The target is gluconokinase from Alphaproteobacteria.

Target sequence: MRRAIVVMGVSGSGKSTVGAALAARLGLAYVDGDDLHSEACVAKMRRGEALTDDDRWPWLDRVAAVLDDRQRNPAGVIVGCSALRRRYRDRIRAAVESDIRFLFLDGSFDLLNERMAARKGHYMPVSLLKSQFAALEVPGADEPDVMAIDVAKPVETIVGEAARLVGRQDH

Starting minibinder sequence: MMSAKEFVEELVEMLLNMDDGELIKYEIALELIEAFGKENGLSPKERKKLFRYFRRAFEREQERRERRRRR

A model of the two together, with the target as the first chain:
């Protein structure tokens, strides 16, 4: 069965690291959804102007198009996308024709703060994580296509669990 | 407490070490500069100036790191 997966979570949860490693394990492509923004949105942000949802809808439609691209990714694809709000997840769901799954990298504020402080020898203010967690609408039981993975463990273990959750284990 | 220069330097360092995409990094920067400016009594005009200073510093350091990686 074709596997179209969105890896979601707050900044600092490991979306790109886990997403790329999972893709490699499953023999799938990894696409960073942040690279799918239009040139106009990039220019807007470079001017210091906040994005609106109207700016995000075409971007989320492009995420959905990548998830559905069977010619480029016949076996499936993994797309990294924060997708912090329910309405963004719903936009992707409405736009895809494929059955998709979300993989939610679930880390506590304290865990992620500790990891960010130690990872590069730098400590960045709590304000980043406050902003991210303020935006996050945690998926609940009414979103059964979301598989949550606790990230309080090594990346290798996270990737192994993700592989088991999305299908047959790979090697 | 923290000067605007020190804040921008730390913000640039954090963002360049993150795995997130460039547009998300600008979005984060805008939010954090707004919060910093409000906490430190900066006017909207001063916050826009701080964002422009951030952008130049970020792009300069990003370019510097890319050149270093190619060697």
């Amino acid at each position: 069965m074709r596997r179209a997966i969105v890896v979601m979570g707050v900044s600092g949860s490991g979306k790109s690291t886990v997403g790329a490693a999972l893709a490699a394990r499953l023999g799938l492509a990894y696409v960073d959804g942040d690279d799918l923004h239009s040139e106009a949105c990039v220019a807007k942000m470079r001017r210091g102007e906040a994005l609106t949802d109207d700016d995000r809808w075409p971007w989320l439609d492009r995420v959905a198009a990548v998830l559905d691209d069977r010619q480029r990714n016949p076996a499936g694809v993994i797309v990294g996308c924060s997708a912090l709000r329910r309405r963004y997840r719903d936009r992707i769901r409405a736009a895809v024709e494929s059955d998709i799954r979300f993989l939610f990298l679930d880390g506590s504020f304290d865990l992620l703060n500790e990891r960010m402080a130690a990872r590069k020898g730098h400590y960045m203010p709590v304000s980043l994580l406050k902003s991210q967690f303020a935006a996050l609408e945690v998926p609940g039981a009414d979103e059964p296509d979301v598989m949550a993975i606790d990230v309080a463990k090594p990346v290798e273990t996270i990737v192994g669990e993700a592989a088991r959750l999305v299908g047959r284990q790979d090697h | 407490m923290m000067s605007a220069k020190e804040f921008v330097e730390e913000l640039v360092e954090m963002l360049l070490n993150m795995d997130d995409g460039e547009l998300i990094k600008y979005e984060i920067a805008l939010e954090l500069i707004e919060a910093f400016g409000k906490e430190n009594g900066l006017s909207p005009k001063e916050r826009k100036k701080l964002f422009r200073y951030f952008r130049r510093a970020f792009e300069r350091e990003q370019e510097r790191r890319e050149r270093r990686r190619r060697r």

Nothing here is measured: every structure and outcome is a computed prediction.

What is the likely effect of changing the binder's E to T at position 10 and F to M at position 51? E10 grazes the target's Y123 and M124, while F51 rests against its R47 and G48. The prediction is a loss in binding. T10 meets target M124, but M51 keeps only G48. Losing the broad aromatic ring may matter, though this mutant cannot separate the edits.

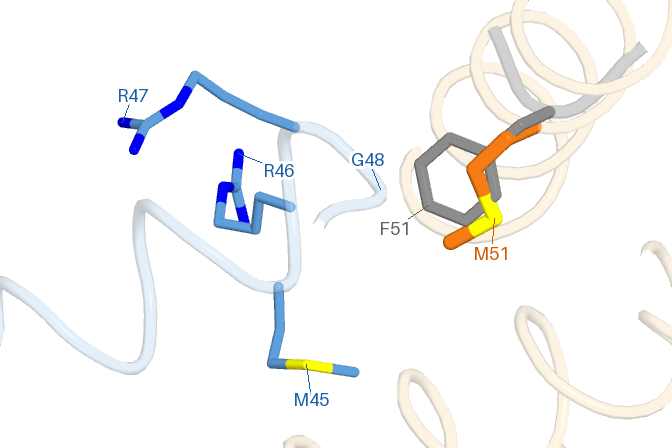
F to M at position 51, with the old side chain gray, the new one orange, and target M45, R46, R47 and G48 blue. Here and below, any dashes link polar atoms that lie close in one sampled model; the text goes by what most predictions agree on, which may be fewer bonds.

Would D to Y at position 19 and E to D at position 27 be worth keeping? Binder D19 touches target S16 and hydrogen-bonds to T17; binder E27 lies against target M45 and salt-bridges R56. No, predicted binding declines sharply. The mutant cannot be placed reliably on the target, so no contacts explain why.

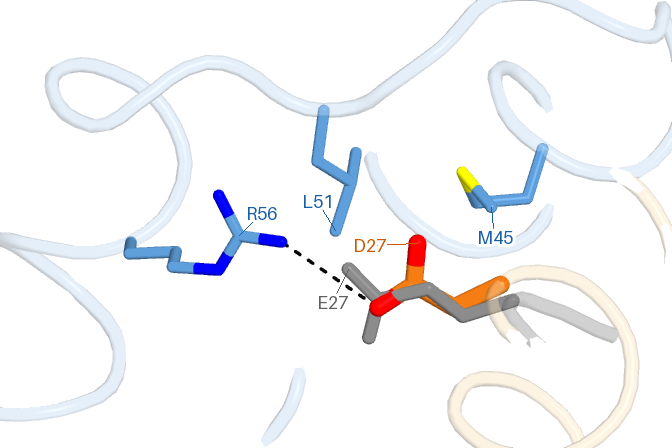
E to D at position 27, beside target M45, L51 and R56.

Imagine changing D to N at position 20 and I to N at position 28. Binder D20 hydrogen-bonds to target S11 and salt-bridges K15, while I28 touches target L128. How would affinity compare? It is predicted to be lower. N28 still reaches L128, but N20 has no lasting contact, suggesting that the negative charge helps anchor this binder loop.

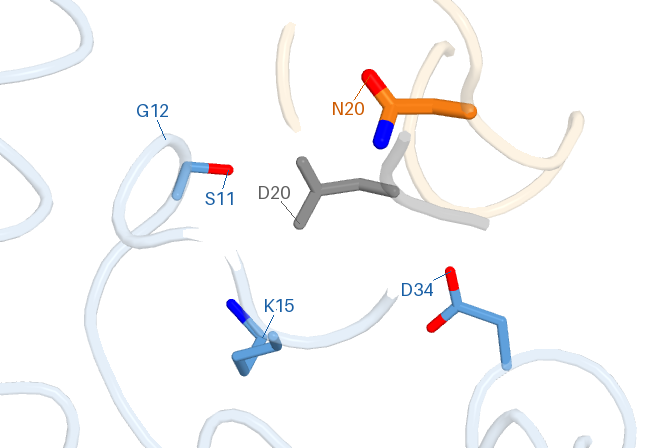
D to N at position 20, beside target S11, G12, K15 and D34.

Would E to W at position 10 and R to E at position 55 raise or lower binding? Binder E10 skims target Y123 and M124, and R55 hydrogen-bonds to the backbone of target R46. They are predicted to lower it greatly. E55 loses that bond, while W10 meets target Y123 and P125. Binder L11 and M14 both leave target M124, so the bulky tryptophan may displace the first helix.

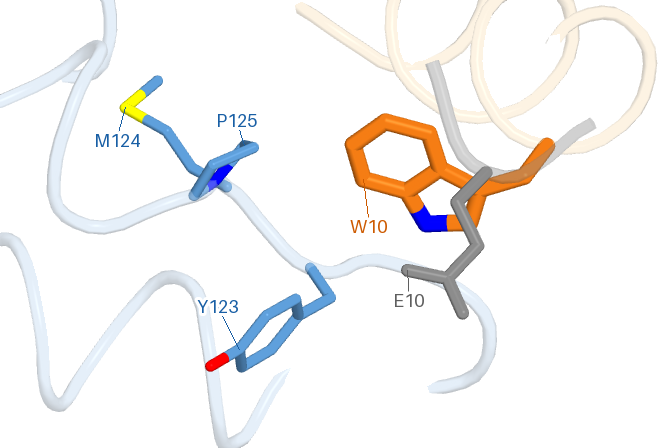
E to W at position 10, beside target Y123, M124 and P125.

What is the likely effect of F to D at position 51, removing the ring that covers target R47 and G48? Modelled binding weakens. D51 only brushes G48, and binder E22 replaces E59 as the salt-bridge partner of target R46. Despite the nearby arginines, this spot seems to prefer a broad surface to a negative charge.

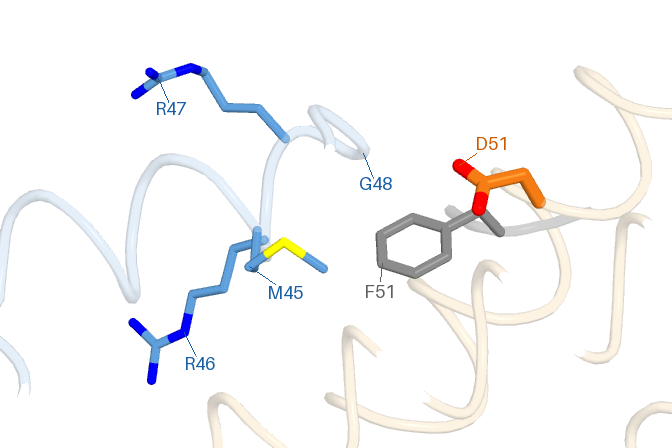
F to D at position 51, beside target M45, R46, R47 and G48.

Would I to E at position 24 and L to I at position 30 be worth adopting? In the binder's second helix, I24 touches target D34, and L30 sits against target M45, G48, E49 and A50. Yes, predicted binding improves greatly, and this mutant becomes the parent sequence, the base for further edits. I30 keeps the same partners, whereas E24 hydrogen-bonds to target S11 and S82 and salt-bridges K15. Satisfying that polar pocket plausibly explains the gain, though neither edit is tested alone.

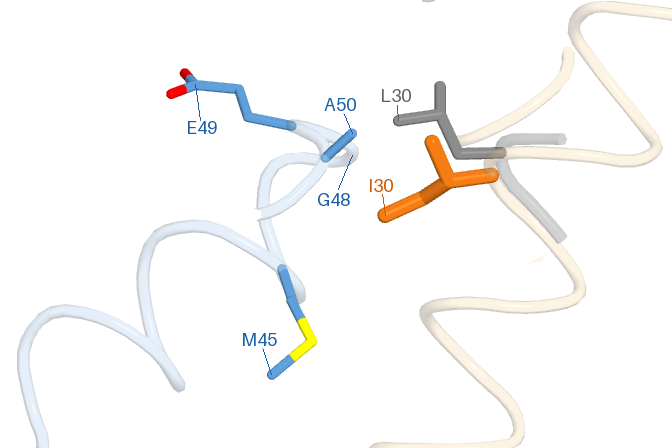
L to I at position 30, beside target M45, G48, E49 and A50.

Imagine the parent sequence with G to H at position 21 and R to W at position 55. Binder G21 grazes target D32 and D34, and R55 bonds to target R46's backbone. How would affinity compare? Computed affinity is lower. H21 presses against D32 and D34 and hydrogen-bonds to target D35, but W55 gives up the backbone bond, which may outweigh those additions.

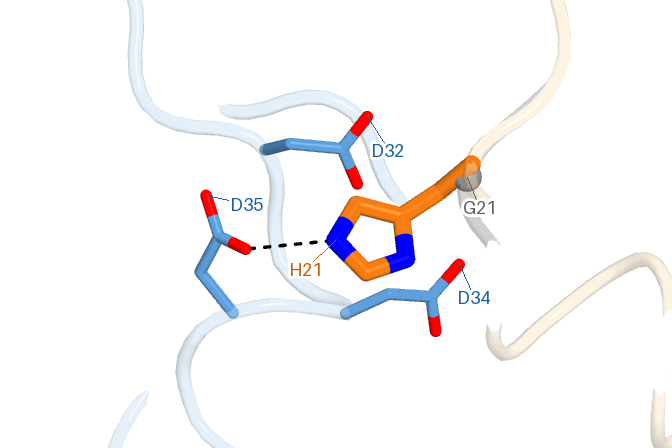
G to H at position 21, beside target D32, D34 and D35.

Would M to F at position 18 and D to Q at position 20 raise or lower binding? Binder M18 touches target S11, M116 and L128; D20 bonds to target G12's backbone and salt-bridges K15. A steep drop is predicted. F18 loses S11, and Q20 keeps only S11. The missing charge is again a suspect, and the rigid ring may add to the cost.

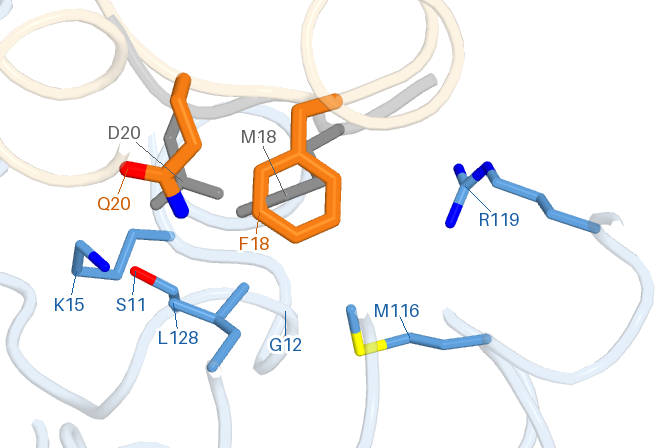
M to F at position 18 and D to Q at position 20, beside target S11, G12, K15, M116, R119 and L128.

What is the likely effect of L to N at position 23, where leucine nestles among target D34, H37, V42 and M45? A gain in binding is predicted, and the edit joins the parent sequence. N23 gives up V42 but adds hydrogen bonds to target R46 and the backbone of D34. An amide can both donate and accept such bonds, which probably suits this partly polar site.

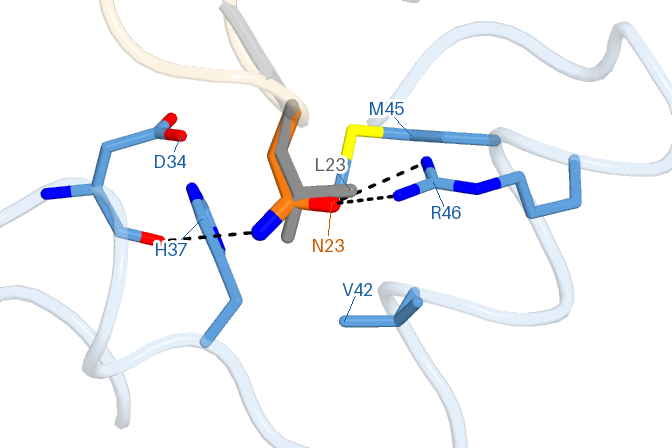
L to N at position 23, beside target D34, H37, V42, M45 and R46.

Would R to W at position 55 be worth keeping on its own? The binder's arginine leans on target R46 and bonds to its backbone. No, modelled binding declines. W55 retains the contact without the hydrogen bond, suggesting that bulk cannot replace that bond.

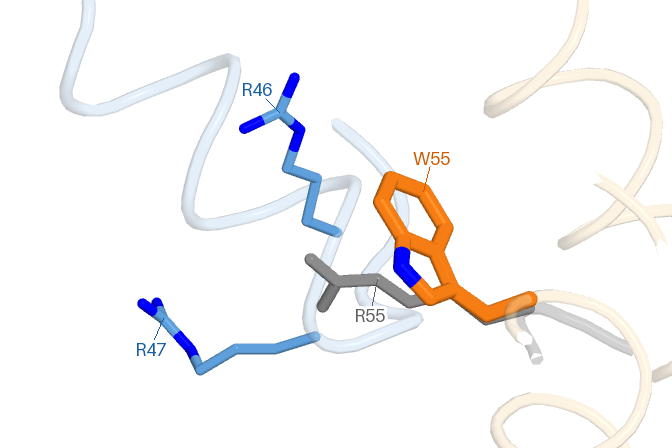
R to W at position 55, beside target R46 and R47.

Imagine changing E to Q at both positions 13 and 27. Binder E13 brushes target H122, while E27 touches target M45 and salt-bridges R56. How would affinity compare? It is predicted to be similar, and the parent sequence stays. Q13 has no stable partner, and Q27 keeps M45 without the salt bridge. Side-chain length may matter more than charge at position 27.

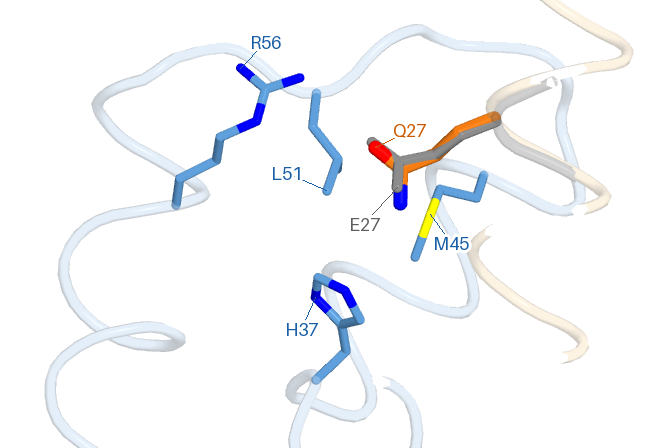
E to Q at position 27, beside target H37, M45, L51 and R56.

Would E to Q at position 13 and L to Q at position 32 raise or lower binding? Binder E13 skims target H122, and L32 rests on target S127 and L128. Neither, by prediction, so both edits are set aside. Q13 still skims H122, while Q32 keeps both partners and hydrogen-bonds to S127. That bonding may merely repay the cost of taking an amide out of water.

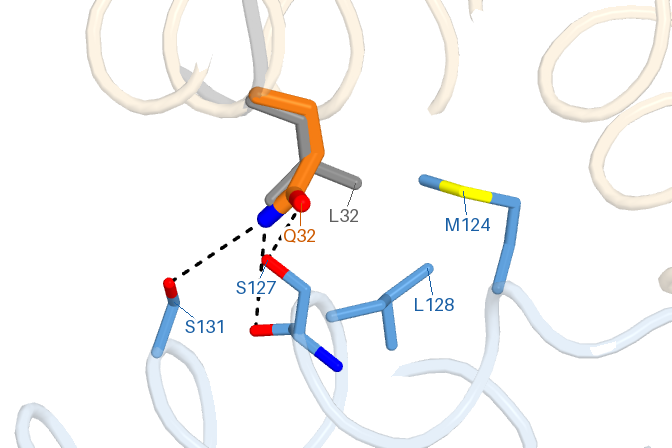
L to Q at position 32, beside target M124, S127, L128 and S131.

What is the likely effect of N to I at position 23, where asparagine hydrogen-bonds to target D34 and R46? Binding is expected to weaken. I23 regains target V42 and keeps its own backbone bond to D34, but the side-chain bonds vanish. Those polar links appear to be worth more than extra hydrophobic contact.

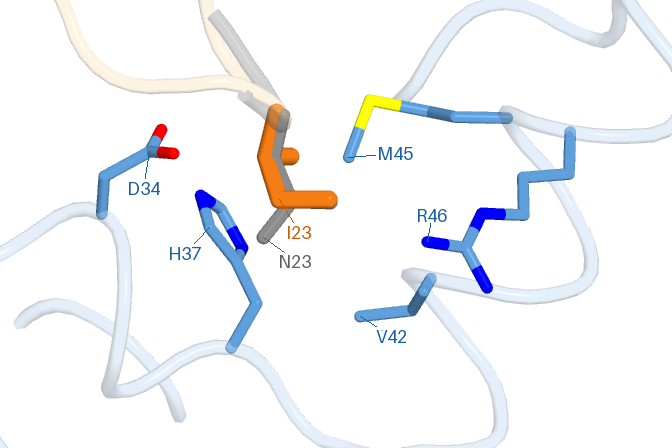
N to I at position 23, beside target D34, H37, V42, M45 and R46.

Would L to K at position 11 and N to Y at position 23 be worth adopting? Binder L11 lies against target M124, and N23 links target D34 and R46. No, predicted binding falls sharply. K11 only grazes target P125, Y23 loses the side-chain hydrogen bonds, and binder F7 and M14 shed hydrophobic contacts. A charge in a greasy patch and a large ring in a polar niche could both contribute.

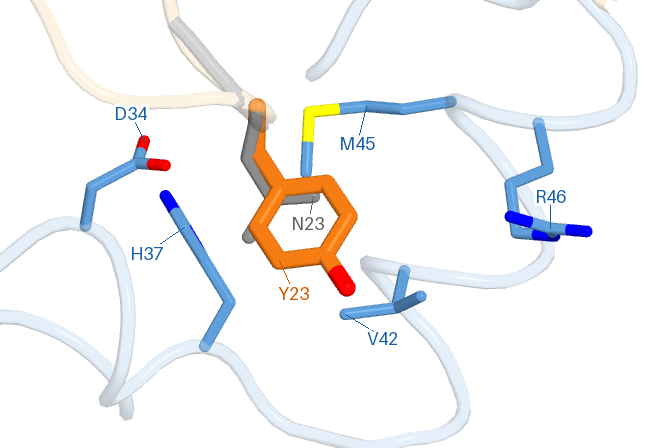
N to Y at position 23, beside target D34, H37, V42, M45 and R46.

Imagine changing only D to H at position 19, where aspartate touches target G14 and hydrogen-bonds to S16 and T17. How would affinity compare? Computed affinity is roughly unchanged, and the parent sequence stays. H19 makes just a backbone hydrogen bond to S16, so the aspartate's bonds seem dispensable.

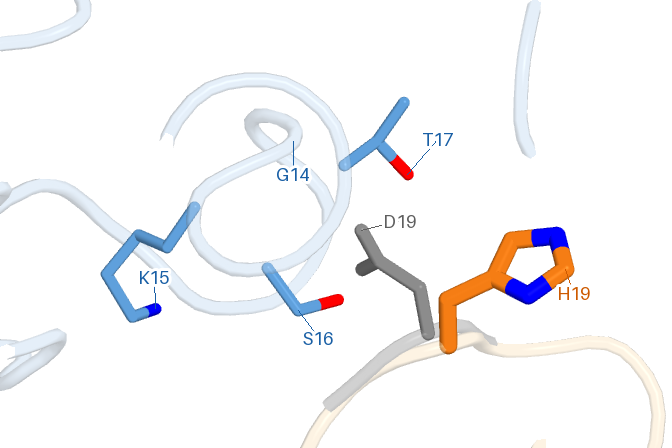
D to H at position 19, beside target G14, K15, S16 and T17.

The best design overall carries L to N at position 23, I to E at position 24 and L to I at position 30. It is predicted to bind far better than the start, with a confidently modelled interface.

Final sequence: MMSAKEFVEELVEMLLNMDDGENEKYEIAIELIEAFGKENGLSPKERKKLFRYFRRAFEREQERRERRRRR

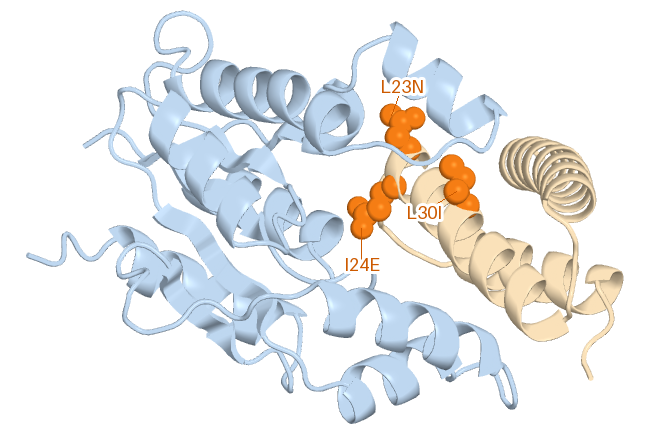
The final complex, with the target pale blue, the binder pale orange and the changed side chains as orange spheres.

The predictions favor acidic side chains at binder positions 20 and 24, facing target K15 and S11, and hydrophobic ones at 11, 14, 18 and 28, covering target M116, M124 and L128. Both lessons rest on contacts and paired edits, as does isoleucine at 30 against target M45. Single edits support a small amide at 23 to link target D34 and R46, phenylalanine at 51 over target R47 and G48, and arginine at 55 to reach R46's backbone.

Binder positions 13, 27 and 32 appear to tolerate glutamine, and 19 histidine. The predictions argue against neutralizing 20, placing hydrophobic residues at 23, pairing tyrosine at 19 with aspartate at 27, or loosening the first helix's hold on target M124.